Minibinder design against a Desulfovibrio methyltransferase domain protein

The target is a methyltransferase type 11 domain-containing protein from Desulfovibrio.

Target sequence: MKWLNWNIKRDSALSKQQNLLQQCLAVWPRRGKTLLEINCSQGMFSPLLWECGFDLTVTELRPELRSQVAALMGGRAEILAASEDYLPFDDNFFDSVVLHLAATDKKGIDAAVREALRVASSGLAVTFWNSASLAYALHRIQGSKGSRSSWPGPVHNWWQVWRVLKNTKIGRLCGTSTLAGPRSFWDGICPLSCCTRVLRLPFGAWGVIRLDLESARPVTPMPLKIKRPRLSSPQPAMECGSKNSLNSS

Starting minibinder sequence: MPDLSPEEREKIELQRRVYGEYRERKRGGRRLTREEFREIAEKMRRRHGYSEEALEWVLEQFEYDFQ

Predicted structure:
Amino acid sequence: MKWLNWNIKRDSALSKQQNLLQQCLAVWPRRGKTLLEINCSQGMFSPLLWECGFDLTVTELRPELRSQVAALMGGRAEILAASEDYLPFDDNFFDSVVLHLAATDKKGIDAAVREALRVASSGLAVTFWNSASLAYALHRIQGSKGSRSSWPGPVHNWWQVWRVLKNTKIGRLCGTSTLAGPRSFWDGICPLSCCTRVLRLPFGAWGVIRLDLESARPVTPMPLKIKRPRLSSPQPAMECGSKNSLNSS
Amino acid sequence: MPDLSPEEREKIELQRRVYGEYRERKRGGRRLTREEFREIAEKMRRRHGYSEEALEWVLEQFEYDFQ
Repeated sequence: MKWLNWNIKRDSALSKQQNLLQQCLAVWPRRGKTLLEINCSQGMFSPLLWECGFDLTVTELRPELRSQVAALMGGRAEILAASEDYLPFDDNFFDSVVLHLAATDKKGIDAAVREALRVASSGLAVTFWNSASLAYALHRIQGSKGSRSSWPGPVHNWWQVWRVLKNTKIGRLCGTSTLAGPRSFWDGICPLSCCTRVLRLPFGAWGVIRLDLESARPVTPMPLKIKRPRLSSPQPAMECGSKNSLNSS
Repeated sequence: MPDLSPEEREKIELQRRVYGEYRERKRGGRRLTREEFREIAEKMRRRHGYSEEALEWVLEQFEYDFQ
């Protein structure tokens, strides 16, 4: 099976990225929970997210990639064409969201994060190629020497991504990275990539930052410090709870 | 960044409404047929006053979600 073969290569760069994402999402409940994967590309992480137990929906604007993901997933995920900056979903439609910035330029980060947060009710994880890595520094040096080696996609600064998420002023942030050594060390055993993952260091070439939203209940007894009261709390859309309670027969 | 024309917004808004209703019906188990999907899209189009162009566009976006 294609996705089984895709997952078999041990110690590959991709397997390290998959392990990082899986570790980062491990704290999220999965049974009966929905997940949206934004910019799934070729579906490199979609089988993993499905195997984690989420009810998976993925988006990708490029029709040739949607066709590849449809073949890969075999009906296990719903697949939509959607732009990351104007998603066709209502607020809080998904429990969890994974946003890949690998297809997002620097000016698009804020809009993509805003929409991902709008549709997420419990958590958001953002993945990206990290410009604060040794491999990227070496890539730039090799490029100035006329090397033709290309980078896997758009890069973003770790602290810029962190700041965009922190400036939403909701939830709690946690981040980690992998692929820490030179690019030639990404495939194979690399203790440095393991160290960045375990120690949550921002110097790997591929990063994941997770935002746990306060409306989620990752810590059950005391979700809020300020106990009461809501002067102007609910949107008008809390109708089913309030109206049904009043008109209960 | 949403410098979308009114027509483009209408298409995405219809898509949003259709997908919401689709997920409600799908929670009952099976994927819907193309005809069932069209019924939902027509219902949402009429309810919210969207154009037939938006309907046709929306139906194309669900190519991989039919039975």

All structures and binding outcomes described here are computed predictions, not measurements.

The first design makes Y19F in the binder's helix 1 and D65N in helix 3, and predicted binding is greatly improved. F19 gives up the tyrosine's hydrogen bonds to target T57 and E78 but lies against both, along with L80, F89 and F93. N65 keeps a hydrogen bond to the target's I79 backbone while removing a negative charge beside E78. Relief of that repulsion is a plausible cause, though the substitutions are not tested separately. Both enter the parent sequence, on which further changes are made.

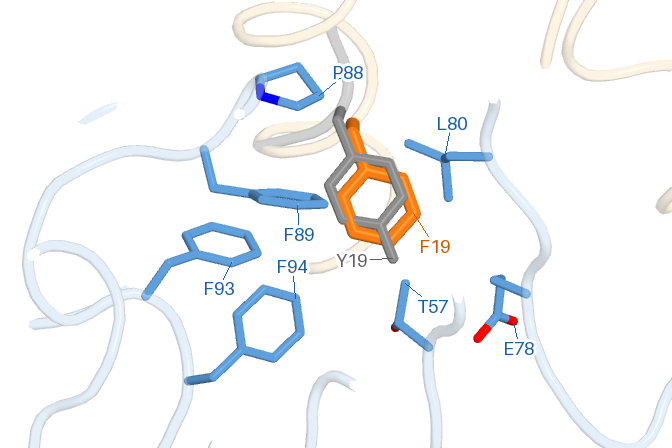
Y19F among target T57, E78, L80, F89 and F93, with the old side chain gray, the new one orange and target residues blue. Only one of the repeated predictions is pictured each time, with dashes for its possible hydrogen bonds; the text counts only contacts that most of the models share.

With P2E and N65Y, computed binding goes down sharply. Binder P2, in the N-terminal loop, rests on target D85 and Y86, whereas glutamate finds no stable partner. Y65 touches target A77 and E78 but loses the hydrogen bond to I79, and the binder shifts, perhaps because the ring fits poorly against this strand. Neither substitution is kept.

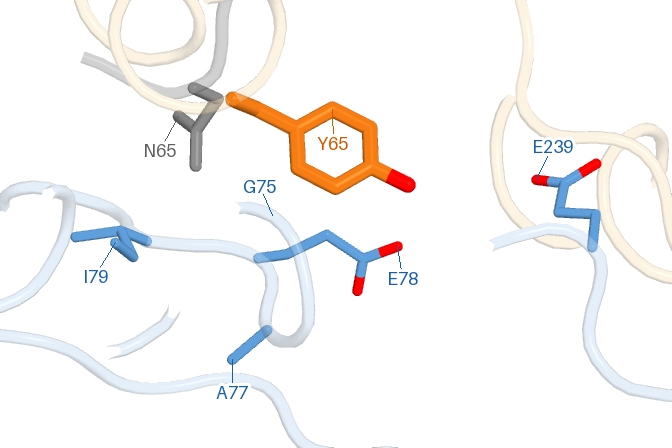
N65Y beside target A77, E78 and I79.

I12V and R23K, both in helix 1, give a design expected to be a stronger binder. V12 covers target Y86 and P88 as isoleucine does. K23 stays against target F93 but trades arginine's hydrogen bond to that backbone for salt bridges with D55 and E78, while binder K26 loses its bridge to D55. Binder R9 also gains contact with target Y86, and binder W57 and Q61 with target A81. Better charge pairing and wider contact may both contribute. This design becomes the parent sequence.

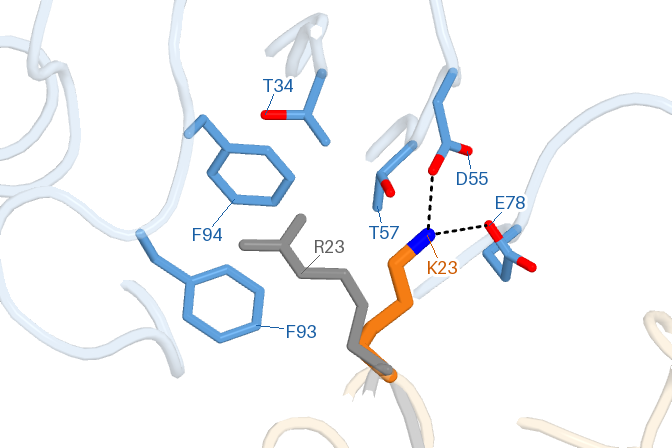
R23K near target D55, T57, E78 and F93.

Y22Q with K23M reduces predicted binding. Q22 preserves the hydrogen bond to target E78 without the ring's packing. M23 touches target E78 and F93 but cannot form lysine's salt bridges, a likely cost on this acidic patch. Binder W57 and Q61 also lose their hold on target A81. The parent sequence stands.

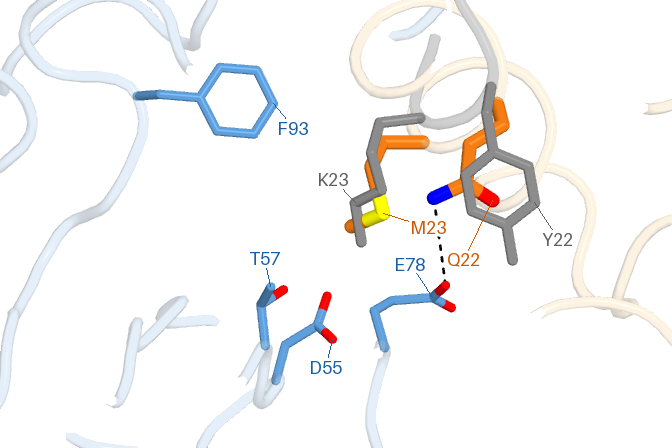
K23M and Y22Q with target D55, T57, E78 and F93.

When Q15R is paired with N65Y, computed binding falls steeply. In the parent sequence, Q15 lies against target L80 and P88 and hydrogen bonds to the A81 backbone, while binder N65 bonds to target I79. The new design cannot be placed reliably on the target, so its contacts offer no explanation, and it is dropped.

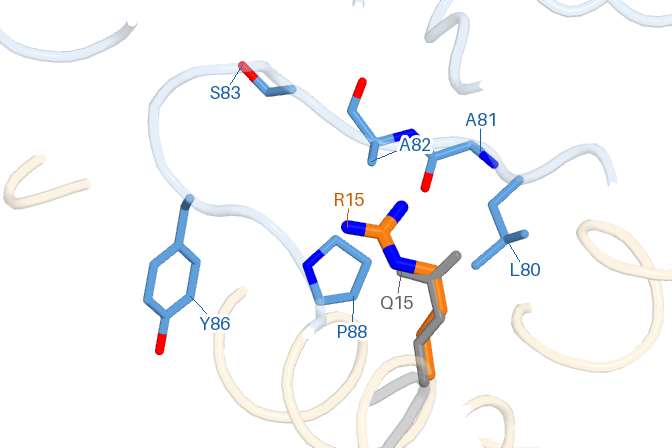
Q15R overlaid on the parent pose, near target L80, A81, Y86 and P88.

The design carrying F19L and Q67D is expected to be a weaker binder. L19 reaches only target P88 and F89, giving up T57, E78, L80 and F93, and binder Q15 loses its contacts with target L80 and A81. Binder position 67, at the C-terminus, has no lasting contact either way. The likelier cause is that leucine cannot span the surface a flat ring covers. F19 and Q67 stay.

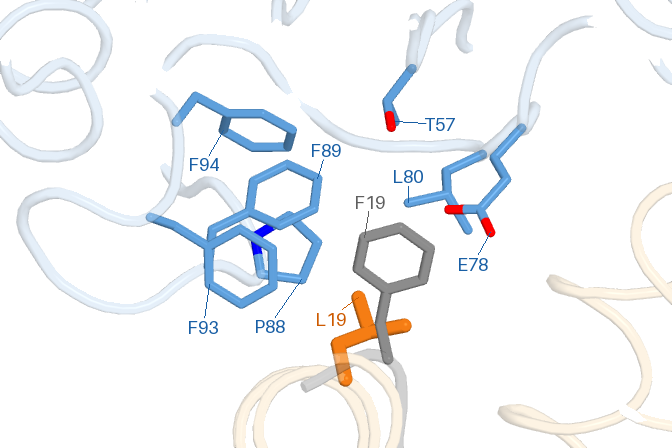
F19L among target T57, E78, L80, P88, F89 and F93.

R9K and G20Y, both in helix 1, lower computed binding. K9 keeps arginine's contact with target Y86. Where glycine only grazes target F93, Y20 presses against F89, D90 and F93 and hydrogen bonds to D90. However, binder K23, W57 and N65 lose their packing against target F93, A81 and E78, respectively. The added ring may gain its contacts at the expense of the wider fit. The parent sequence is retained.

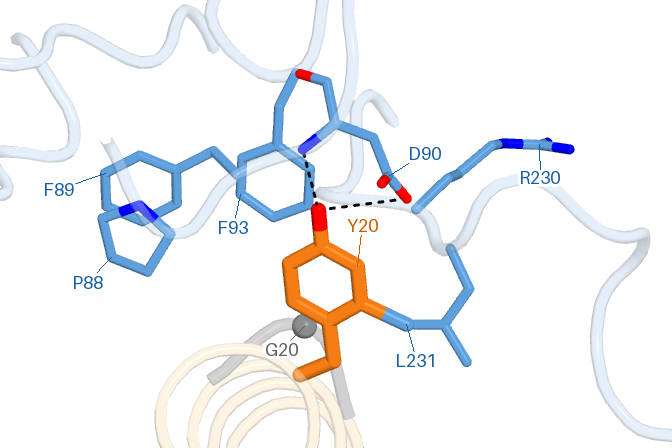
G20Y beside target P88, F89, D90 and F93.

Combining R16V with Q67R greatly reduces predicted binding. V16 still meets target P88 and F89, and R67 only brushes target S67. Yet the binder shifts, with R9 leaving target Y86 and both Q15 and W57 losing contacts with target A81. The long R16 side chain may help seat helix 1, but the local contacts do not explain so large a drop. Both substitutions are discarded.

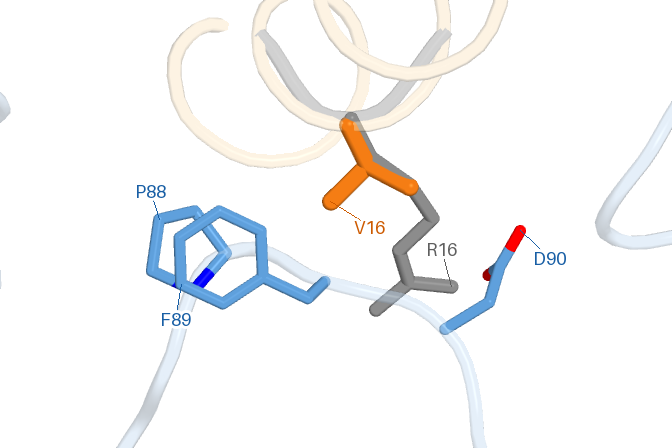
R16V near target P88, F89 and D90, with the parent binder overlaid on the new pose.

V12T and F19Y leave predicted binding essentially unchanged. T12, similar in shape to valine, keeps target Y86 and P88. Y19 retains all of phenylalanine's contacts and restores the hydrogen bonds to target T57 and E78, which may only repay the cost of burying a hydroxyl. Either ring seems acceptable, hinting that D65N matters more in the first design, although V12T clouds the comparison. The parent sequence keeps V12 and F19.

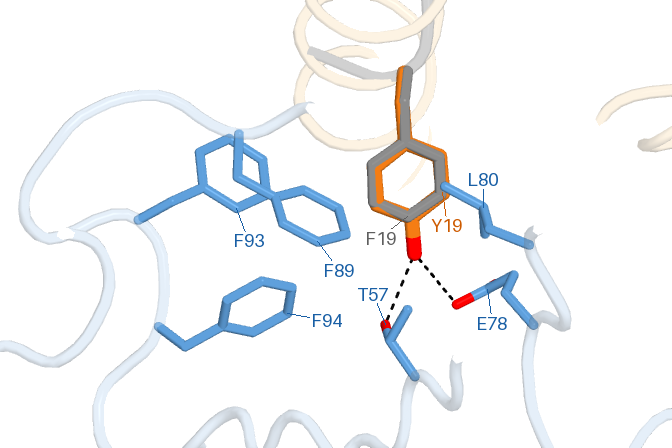
F19Y among target T57, E78, L80, F89 and F93.

With Y64N and N65M in helix 3, computed binding stays about level. Y64 lies along the target helix at R66, S67 and A70, while N64 hydrogen bonds to R66 and S67. M65 remains against target E78 and I79 without the backbone hydrogen bond, and binder Q61 gains a backbone-to-backbone bond with target A81. Binder Q15 and F19 lose contact with target L80. Gains and losses may cancel, but the I79 bond appears dispensable here. Neither change is carried forward.

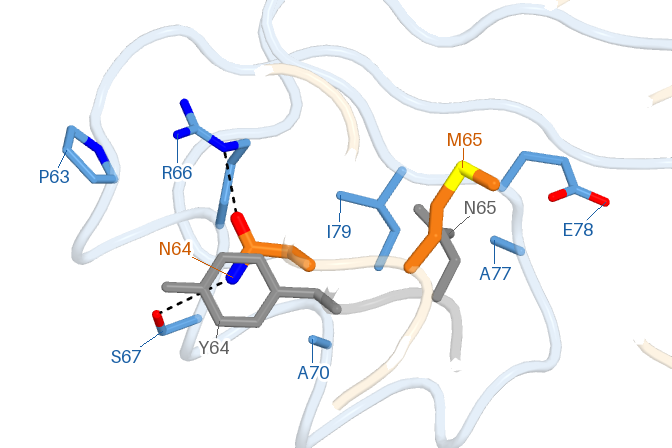
Y64N and N65M with target R66, S67, A70, E78 and I79.

Pairing L4Y with F19L brings predicted binding down. Y4 keeps the loop's contact with target Y86 and adds a hydrogen bond to D85. L19 touches target L80, P88 and F89 but again misses T57, E78 and F93, and binder K23 loses its salt bridges. This strengthens the inference that position 19 needs a ring. The design is set aside.

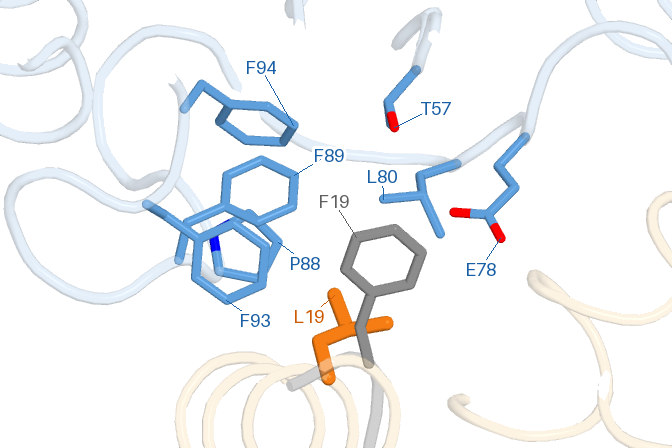
F19L with target T57, E78, L80, P88, F89 and F93.

P2H together with W57Y is expected to make a weaker binder. H2 loses proline's contact with target D85, and the smaller Y57 in helix 3 scarcely reaches target A81, where tryptophan rests. Either loss could be responsible, and the parent sequence remains as it is.

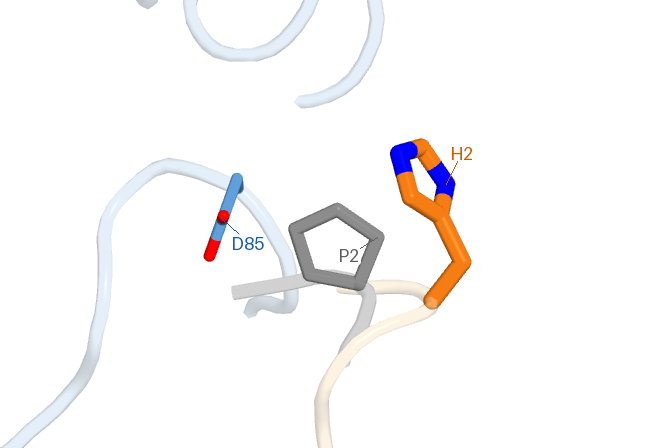
P2H near target D85.

For Q15L with F19R, predicted binding is greatly reduced. No dependable bound arrangement emerges, so any explanation rests on chemistry. Leucine cannot make glutamine's side-chain hydrogen bond to target A81, and arginine would put a charge where F19 meets the hydrophobic target residues L80, F89 and F93. Neither is adopted.

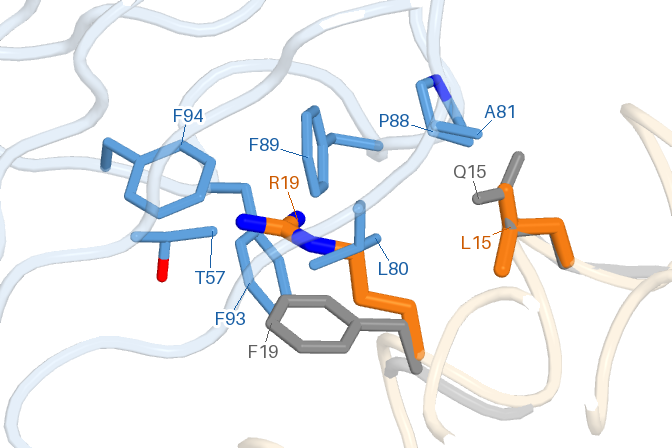
F19R and Q15L overlaid on the parent pose, near target L80, A81, P88, F89 and F93.

Q61H and N65H, both in helix 3, send computed binding far down. H61 still touches target A81, and H65 hydrogen bonds to target E78, but the bonds to the A81 and I79 backbones are gone. The rigid rings may suit this stretch less well than the amides do. The parent sequence keeps Q61 and N65.

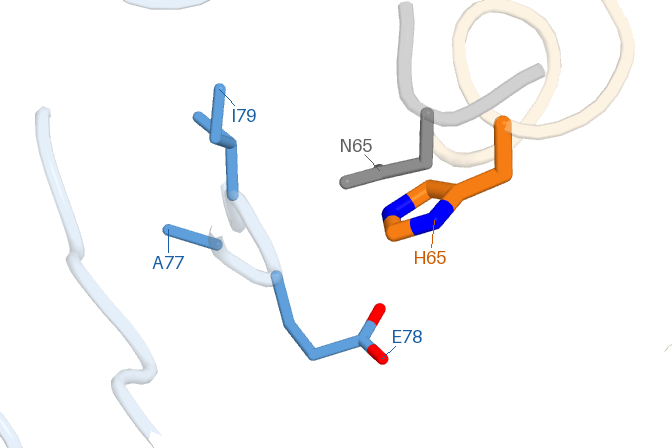
N65H beside target A77, E78 and I79.

M1Y and L4W, in the N-terminal loop, leave predicted binding about the same. Methionine only skims target Y86, whereas Y1 lies against it and hydrogen bonds to E115. W4 extends leucine's contact with target Y86 to S83 and D85, while binder N65 loses its packing against target E78. Extra contact at this edge seems to add little, and the substitutions are not kept.

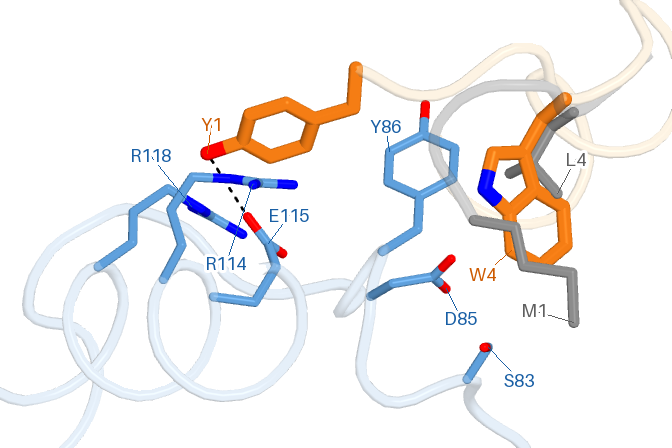
M1Y and L4W near target S83, D85, Y86 and E115, with the parent binder overlaid on the new pose.

The best design overall is the third, which carries I12V, Y19F, R23K and D65N and is expected to be a much stronger binder than the starting sequence.

Final sequence: MPDLSPEEREKVELQRRVFGEYKERKRGGRRLTREEFREIAEKMRRRHGYSEEALEWVLEQFEYNFQ

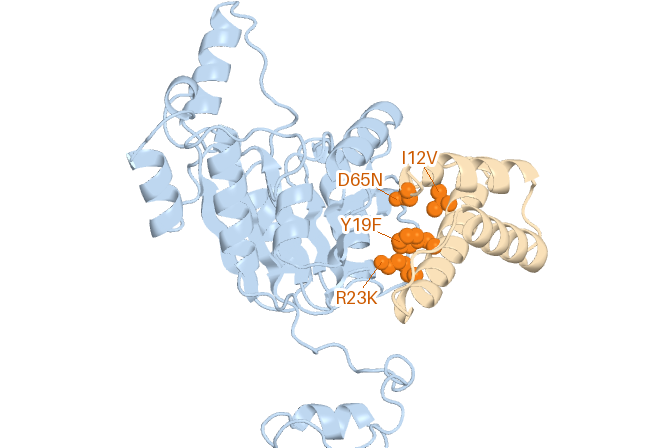
The final complex, with the target pale blue, the binder pale orange and the side chains changed by I12V, Y19F, R23K and D65N as orange spheres.

Because the substitutions come in pairs, preferences at single positions are inferences. On helix 1, the predictions favor F or Y at position 19, spanning target T57, E78, L80, F89 and F93, and lysine at 23, pairing with target D55 and E78. Binder Y22 and K26 also engage target E78. A compact V or T at 12 suits target Y86 and P88, and the best design retains Q15 against the target's A81 backbone and R16 over P88 and F89.

On helix 3, the predictions favor an uncharged, non-aromatic residue at 65 beside target E78, either N or, alongside N64, M. They also favor keeping binder W57 and Q61 against target A81. They disfavor designs with D, Y or H at 65, L or R at 19, M at 23 or Y at 20, and those that replace P2, Q15 or R16. Larger aromatic residues at binder positions 1 and 4 add contacts without improving predicted binding.